Minibinder variants against thymidylate kinase from Chlamydiota

What is the target? It is thymidylate kinase, the enzyme that phosphorylates dTMP to dTDP, here in a chain from Chlamydiota that may be one domain of the whole protein. The binder is a minibinder of 73 residues. The changes in binding come from a computer model that scores predicted interfaces; structures and outcomes alike are computed, not measured, and whether any design really binds is unknown.

Target sequence: MISSSQRRRLKQQLGSKKRSKKRFKLTQDPSKPSNRRGLFITFEGGEGAGKTTLIEQIVKSLTESGHRVLTTREPGGTSLGEHIRTILLQHKEPISPYAELSLFLASRAQHILEVIGPALNEGKVVLCDRFNDSSIAYQGAARSLGMDKVSQFCDFVSQGYTPNLTLYLDLDPEVGLSRAAKARVQDRIESETVQFHRKIREAYIEIHKKDQKRFKLVDATLAPEQVFKEAMTHIKTLF

Starting binder sequence: MITKEEAKERAKKYAKSEGNSLEAVRLLKELIRNGEYEKADLFLEYAKESARDLGEIYKVLYIRSMARKIMKQ

Modelled complex:
């Protein structure tokens, strides 16, 4: 005789929530922009860029204009993504750069299916704090996996979900680094630290050069209200 | 010489804030060279606790890599 508790355990183990079925029906045409039903906007920026403040201001403005807005970020937004975040942070031994990328991309694949895709199909404006361009800059360039190779993996994982607009908060790493960095570097480890952040910014500038329609630079040295005004000029072109 | 509480605060600032990667490396160098391993460990742990987005996570992974290099010297 099969008990109701055995059936409940199987349902729990199998993840029987209706959301699982809906998430696997992402049918976006990879050859078309995802903005037909909603708008997908991503945010990039290095140390000190002020992305959180900017996103909060944009949410307020778009909501007041009558848009439905979802904010989210990478990694996370799903149970799987939170487990992957824990692995990345709690694993004590060095992690291969290829393994790091693969873990971030696994989180992204689930995030698209559970969160981003459904929201776009409902006609929402999705504001995502970091996406493919982060992996290209950090792992492709700064970790030397190759920007083109990483971009190809990102394209495969994203299954046609491409941002309509990416806003990069551009800040010179030397402005964002401490005043101690302006004096002089003391040794090879310090030099590596400065160059690591320079590589990330240079990678974002290169992404912009290759895709100026999608990827916009915003001068993060400006006052916050000016940063917001510049961001909104780009966002408004999507409507 | 910094306190344990100052190490925790500097770690949270590093994970969340602007332009402190070189200062974090210099702090870890000072702590490790002076044998203050508990404070260095607290720094790394609180930076990890504070990190959320991909860039913040990478800053934690990066500073751990630098700490390993410093320990080998």
């Amino acid at each position: 005789m099969i008990s109701s508790s055995q059936r409940r355990r199987l349902k729990q183990q199998l993840g029987s929530k209706k959301r699982s079925k809906k998430r696997f029906k992402l049918t976006q045409d990879p050859s078309k922009p995802s903005n037909r039903r909603g708008l997908f906007i991503t945010f990039e920026g290095g140390e000190g860029a002020g992305k959180t403040t900017l996103i909060e201001q944009i949410v307020k403005s778009l909501t007041e204009s009558g848009h439905r807005v979802l904010t989210t970020r990478e990694p996370g937004g799903t149970s799987l993504g939170e487990h992957i975040r824990t692995i990345l942070l709690q694993h004590k031994e060095p992690i291969s750069p290829y393994a790091e990328l693969s873990l971030f991309l696994a989180s992204r694949a689930q995030h698209i299916l559970e969160v981003i895709g459904p929201a776009l199909n409902e006609g929402k404006v999705v504001l995502c704090d970091r996406f493919n361009d982060s992996s290209i800059a950090y792992q492709g360039a700064a970790r030397s996996l190759g920007m083109d190779k990483v971009s190809q993996f990102c394209d495969f994982v994203s299954q046609g979900y491409t941002p309509n607009l990416t806003l990069y908060l551009d800040l010179d790493p030397e402005v964002g680094l401490s005043r101690a960095a302006k004096a002089r570097v003391q040794d090879r480890i310090e030099s590596e630290t400065v160059q690591f952040h320079r590589k990330i910014r240079e990678a974002y500038i290169e992404i912009h050069k290759k895709d100026q329609k999608r990827f916009k630079l915003v001068d993060a040295t400006l006052a916050p209200e000016q940063v917001f005004k510049e961001a909104m000029t780009h966002i408004k072109t999507l409507f | 010489m910094i306190t344990k509480e100052e190490a925790k605060e500097r770690a949270k600032k590093y994970a969340k804030s602007e332009g402190n990667s070189l200062e974090a490396v210099r702090l870890l160098k000072e702590l490790i060279r002076n044998g203050e391993y508990e404070k260095a460990d607290l720094f790394l742990e609180y930076a990890k606790e504070s990190a959320r987005d991909l860039g913040e996570i990478y800053k934690v992974l990066y500073i751990r890599s630098m700490a390993r290099k410093i320990m080998k010297q």

What does the site look like? The target offers a greasy patch (L88, L89, F104), an acidic stretch (D187, E190, E192) with T193 and F196 close by, and basic residues R73, R85 and R130. In the starting model, the binder's helix 2 sets R26 and K29 against the acidic stretch. Its helix 4 lays I57, V60 and L61 along the greasy side and Y62 near T193 and F196. A loop, residues 51 to 53, faces the basic residues. Each variant below is compared with the parent, the best design so far.

1. What happens when D53, in the loop just before helix 4, becomes threonine (D53T)? Result: the variant is superior by the score and becomes the parent. D53 pairs with target R130 in a salt bridge but also sits near target D129, a like charge. T53 gives up the salt bridge and packs on target R73 instead. Relief from the repulsion by D129 may outweigh the lost pairing.

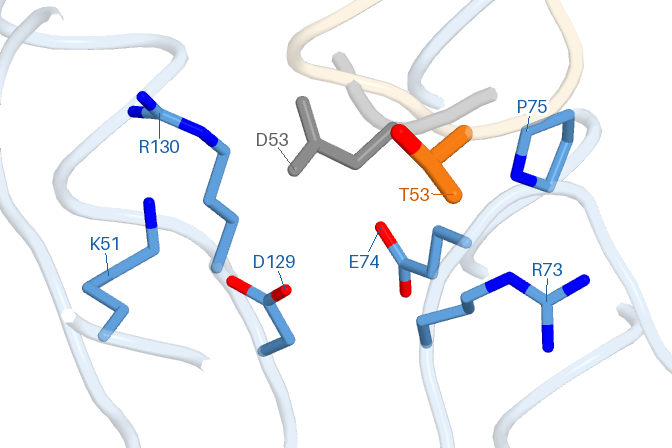
D53T, with the old side chain in gray, the new one in orange and target residues including R73, D129 and R130 in blue. Dashes in these pictures mark polar contacts in a single prediction; the text counts only contacts that most of the models share.

2. Can the parent take two mutations at once, A51T in the same loop and R64F in the middle of helix 4? Result: this variant is strongly disfavored by the calculation, and the parent stays. In the parent, the backbone of A51 hydrogen-bonds to target R85, while the R64 side chain hydrogen-bonds to the backbone of target L88, L89 and H91. Phenylalanine cannot make those polar bonds, but the model settles on no reliable pose, so the contacts cannot show which mutation does the harm.

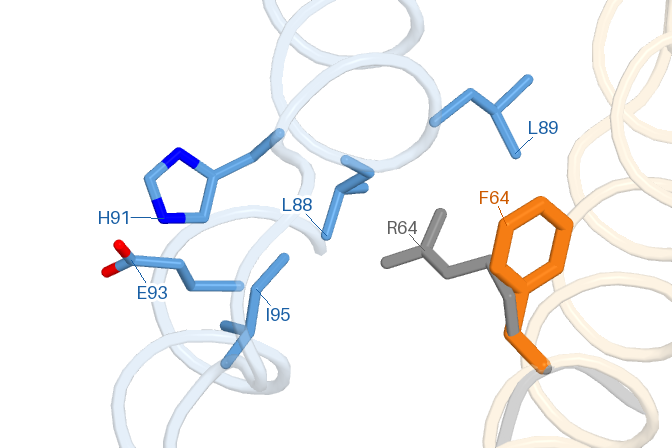
R64F laid onto the earlier design's pose, near target L88, L89 and H91.

3. What if two helix 4 residues change together, Y62F and M66Q? Result: the variant is predicted to bind about as tightly as the parent, which is kept. Y62 packs on target T193 and F196 and hydrogen-bonds to T193. F62 keeps the packing and loses the hydrogen bond. Q66 trades M66's packing on target I189 for hydrogen bonds to T193 and to the backbone of I189. The new polar contacts may offset the lost one.

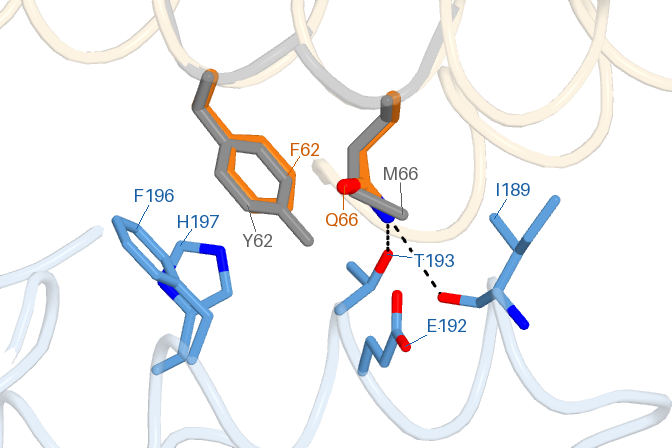
Y62F and M66Q, near target I189, T193 and F196.

4. How does the parent respond to A51M in the loop combined with Y62D on helix 4? Result: it is far superior to this variant by the score, and remains in place. Y62's ring packs on target T193 and F196, and a small, charged aspartate cannot replace that aromatic surface, a likely part of the loss. Yet A51M changes too, and without a dependable pose the two effects stay tangled.

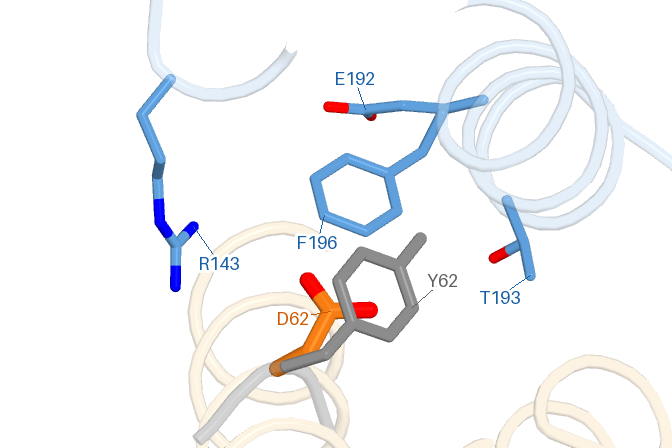
Y62D laid onto the earlier design's pose, near target E192, T193 and F196.

5. What do N20K, in the loop before helix 2, and K59M, on helix 4, do together? Result: the calculation neither favors nor disfavors the variant, so the parent carries on. The N20 side chain hydrogen-bonds to target S178 and the backbone of L177, and also packs on L177. K20 keeps only a marginal touch on S178. K59 grazes target E47, and M59 makes no lasting contact. The lost contacts seem to contribute little to the score.

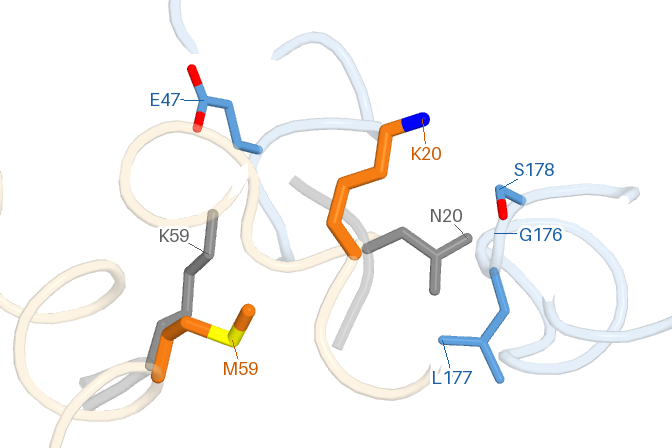
N20K and K59M, near target E47, L177 and S178.

6. Can helix 4 accept I57R near its start and K69Y near its end? Result: the variant is predicted to bind much more weakly, and the parent is unchanged. I57 packs on target P75, R85, L89 and F104; K69 forms a salt bridge with target E192. Arginine would bring positive charge to a greasy pocket beside R85, and tyrosine cannot keep the salt bridge. Either could hurt, but no trustworthy pose emerges to separate them.

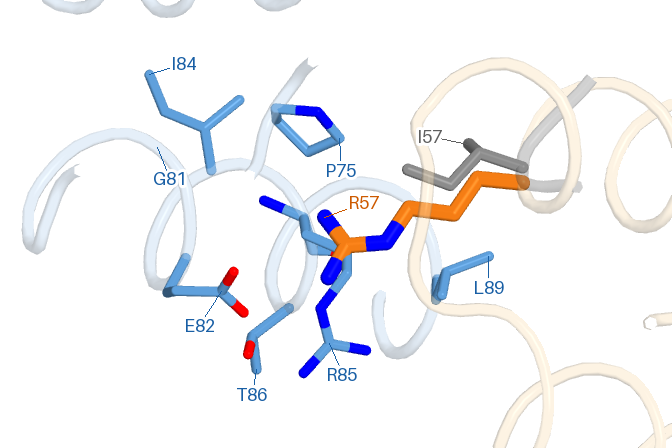
I57R laid onto the earlier design's pose, near target P75, R85 and L89.

7. What follows from S21M at the start of helix 2 and Y62L on helix 4? Result: the variant is far inferior by the score, and the parent holds. S21 hydrogen-bonds to target E47 through both backbone and side chain, and methionine's side chain cannot do the same. Leucine at 62 lacks both the ring that packs on target F196 and the hydroxyl. These losses plausibly add up, though the pose is too uncertain to apportion them.

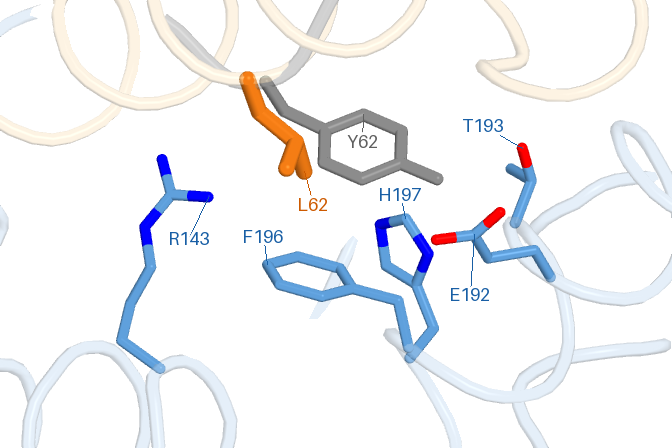
Y62L laid onto the earlier design's pose, near target E192, T193 and F196.

8. Does helix 4 put up with a proline at position 59 (K59P)? Result: by the calculation the variant is on a par with the parent, which stays. Proline usually fits poorly inside a helix, yet P59 grazes target E47 just as K59 does. Elsewhere, the backbones of R52 and T53 gain hydrogen bonds to target R73, while R26 loses its contacts with target A180. The side chain at 59 probably matters little here.

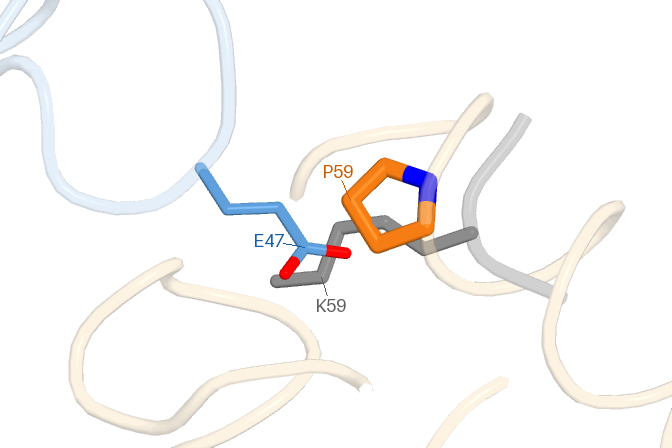
K59P, near target E47.

9. What if R52, in the loop before helix 4, becomes lysine (R52K)? Result: no real difference in binding is predicted, and the parent is retained. R52 packs on target R85 despite their like charges. K52 keeps the positive charge near R85 but drops the packing, and R26 and N20 lose some hydrogen bonds to the target's backbone. Since the charge is the same, the repulsion probably changes little.

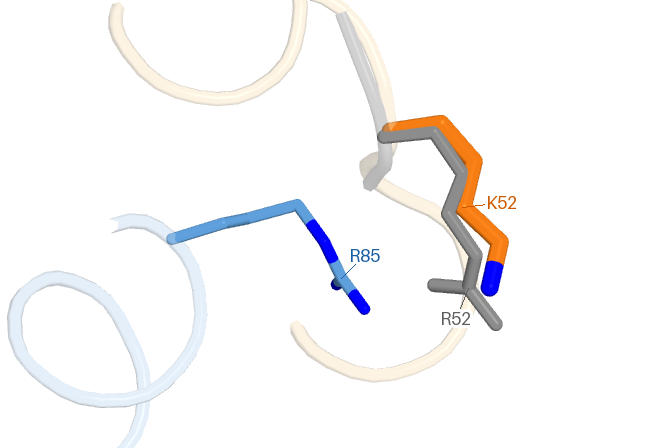
R52K, near target R85.

10. What does reversing the charge at position 64 on helix 4 do (R64E)? Result: the variant scores level with the parent, which remains. R64's hydrogen bonds to the backbone of target L88, L89 and H91 vanish, and E64 finds no lasting partner. Nearby, L61 gains packing on L89 while V60 loses it. The R64 bonds therefore seem dispensable, so their loss alone is unlikely to explain the failure of A51T with R64F.

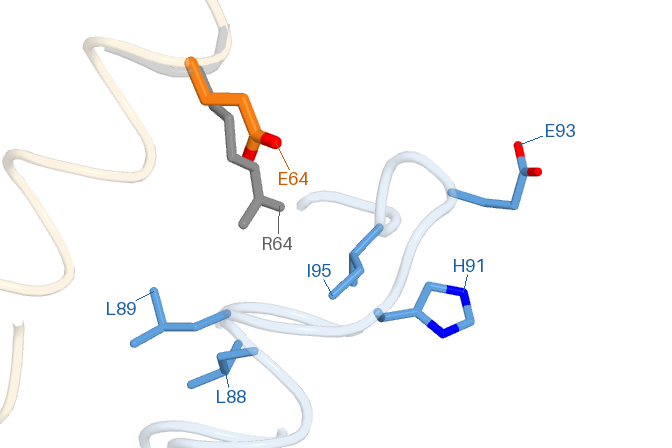
R64E, near target L88, L89 and H91.

11. Can the loop before helix 2 hold a large aromatic residue at position 20 (N20Y)? Result: the calculation sees little to choose between the variant and the parent, which is kept. N20's contacts with target L177 and S178 disappear, and the backbone of Y20 hydrogen-bonds to target E47 instead. One contact may stand in for the others, or this edge of the interface may simply count for little.

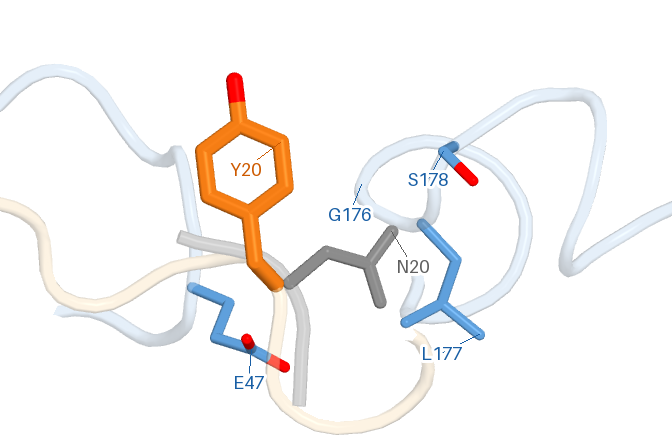
N20Y, near target E47, L177 and S178.

12. What comes of swapping a charged loop residue for a greasy one at position 18 (E18L)? Result: this variant is predicted to bind far more weakly, and the parent stands. E18 has no consistent contact with the target in the parent, and the variant yields no reliable pose. The contacts do not explain the size of this drop.

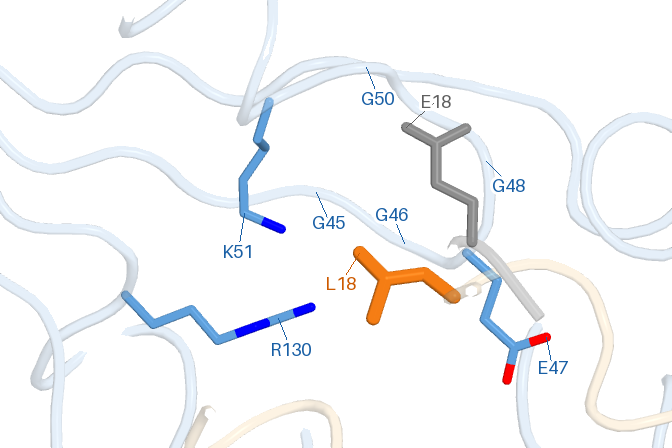
E18L laid onto the earlier design's pose, near target E47, G48 and K51.

13. How do two helix 4 mutations, I57V and Y62H, fare together? Result: the variant is neither superior nor inferior by the score, and the parent is not replaced. V57 still packs on target R85, L89 and F104, and adds L88 while losing P75. H62 keeps Y62's packing on target T193 and F196 and its hydrogen bond to T193. Both mutations preserve the local character, one greasy and the other aromatic, which may be why little changes.

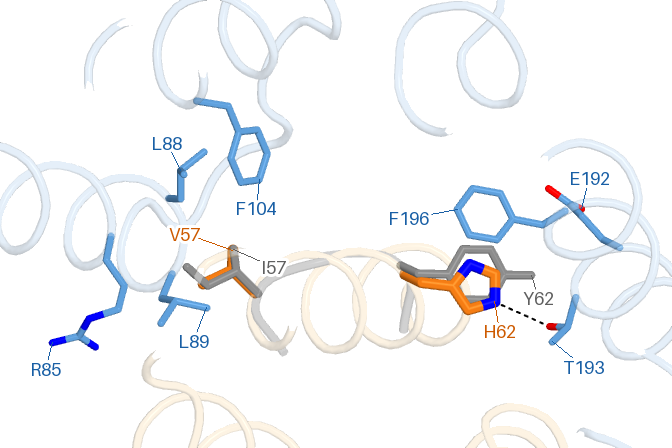
I57V and Y62H, near target L89, F104, T193 and F196.

14. What if R52K returns with E49A, a mutation on helix 3? Result: the calculation again finds no clear preference, and the parent goes on. Neither E49 nor A49 has a steady partner on the target. K52 stays near target R85 without the packing that R52 has there. With charge kept at 52 and nothing lost at 49, a flat outcome is reasonable.

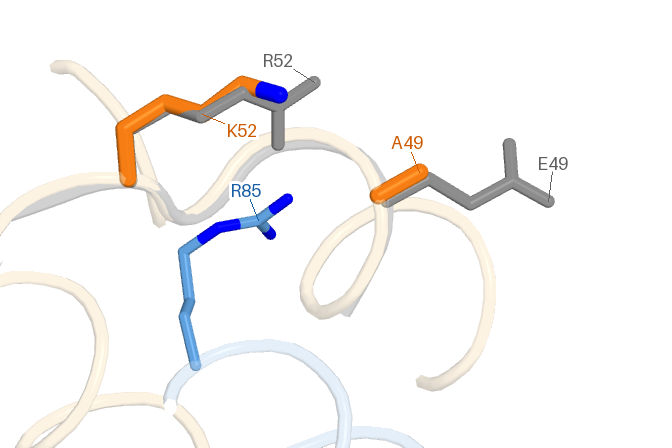
R52K and E49A, near target R85.

15. What do N20S, before helix 2, and Q73E, at the very end of the chain, do as a pair? Result: the variant is favored by the calculation and becomes the parent, carrying S20 and E73 along with T53. S20 keeps a hydrogen bond to the backbone of target L177 but gives up N20's other contacts. E73 only brushes target I189. E23 now packs on target S178 and K69 on I189, while R68 loses a hydrogen bond to the backbone of K92. Serine's smaller size may let E23 settle, but the two mutations are not tested apart.

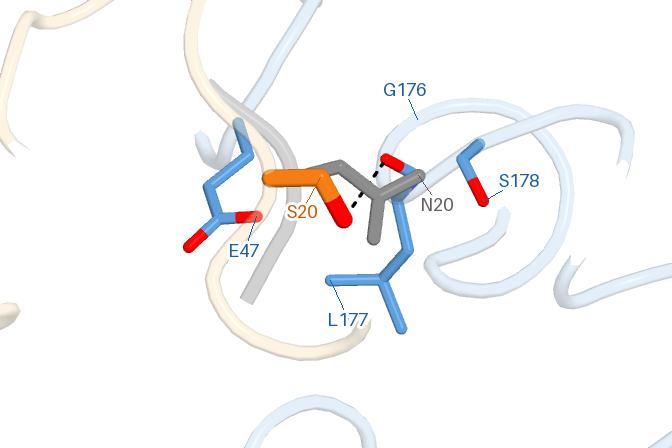
N20S, near target E47, L177 and S178.

16. Does R52K behave the same way in this new parent? Result: here it is inferior by the score, and the parent stays. K52 once more sits near target R85 without packing on it, and E23 loses its packing on target S178. R68 regains its bond to the backbone of K92, and E73 packs on I189. Arginine's larger side chain may serve better beside R85, though the margin depends on the background.

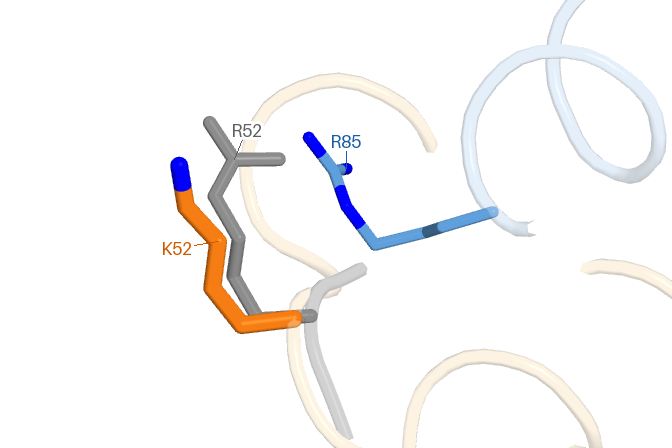
R52K in the newer parent, near target R85.

17. Can the loop glycine at position 19 become serine (G19S)? Result: the variant is predicted to bind more weakly, so the parent is kept. G19 only skims target E47, and S19 has no stable contact at all. E23 loses its packing on target S178, whereas V25 gains packing on T193 and R68 a bond to the backbone of K92. These mixed shifts do not clearly explain the result.

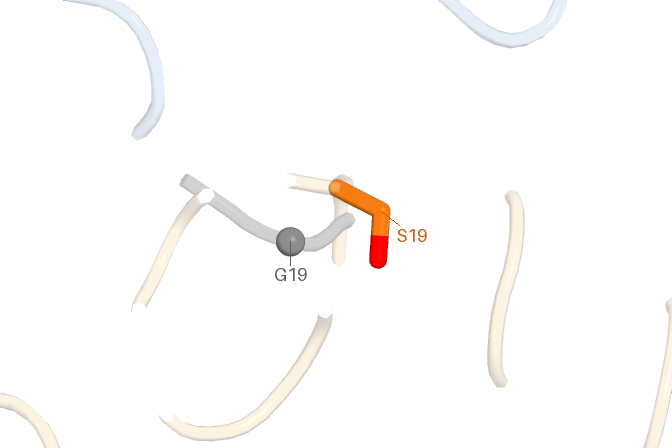
G19S, with no target residue close enough to be drawn.

Which design is best overall? It is the parent from variant 15, which differs from the start by D53T, N20S and Q73E and is far superior to it by the score.

Final binder sequence: MITKEEAKERAKKYAKSEGSSLEAVRLLKELIRNGEYEKADLFLEYAKESARTLGEIYKVLYIRSMARKIMKE

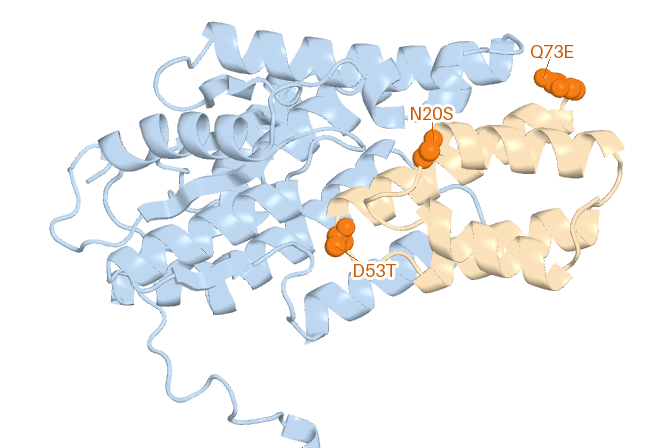
The whole final complex, with the target in pale blue, the binder in pale orange and the side chains that differ from the start as orange spheres.

What does this target want from a binder? The predictions favor an aromatic residue at position 62, against target T193 and F196: phenylalanine and histidine hold level, while aspartate and leucine appear only in failing pairs. Position 57 suits a greasy side chain facing L89 and F104; valine is tolerated, and arginine falls within a failing pair. Basic residues at 26, 29 and 69 match the target's acidic D187, E190 and E192, though only 69 is ever changed, and never alone.

Where is there freedom, and where is caution due? Positions 59 and 64 tolerate large changes, although R64F fails alongside A51T. Threonine is preferred to aspartate at 53, near target D129. Arginine at 52 is the safer choice, since lysine is level at first and worse later. Serine at 20 belongs to a favored pair, so its own share is unknown. The predictions advise against leucine at 18 and serine at 19. A51 and S21 are best left alone, because every variant that changes them fails, always with a second mutation present.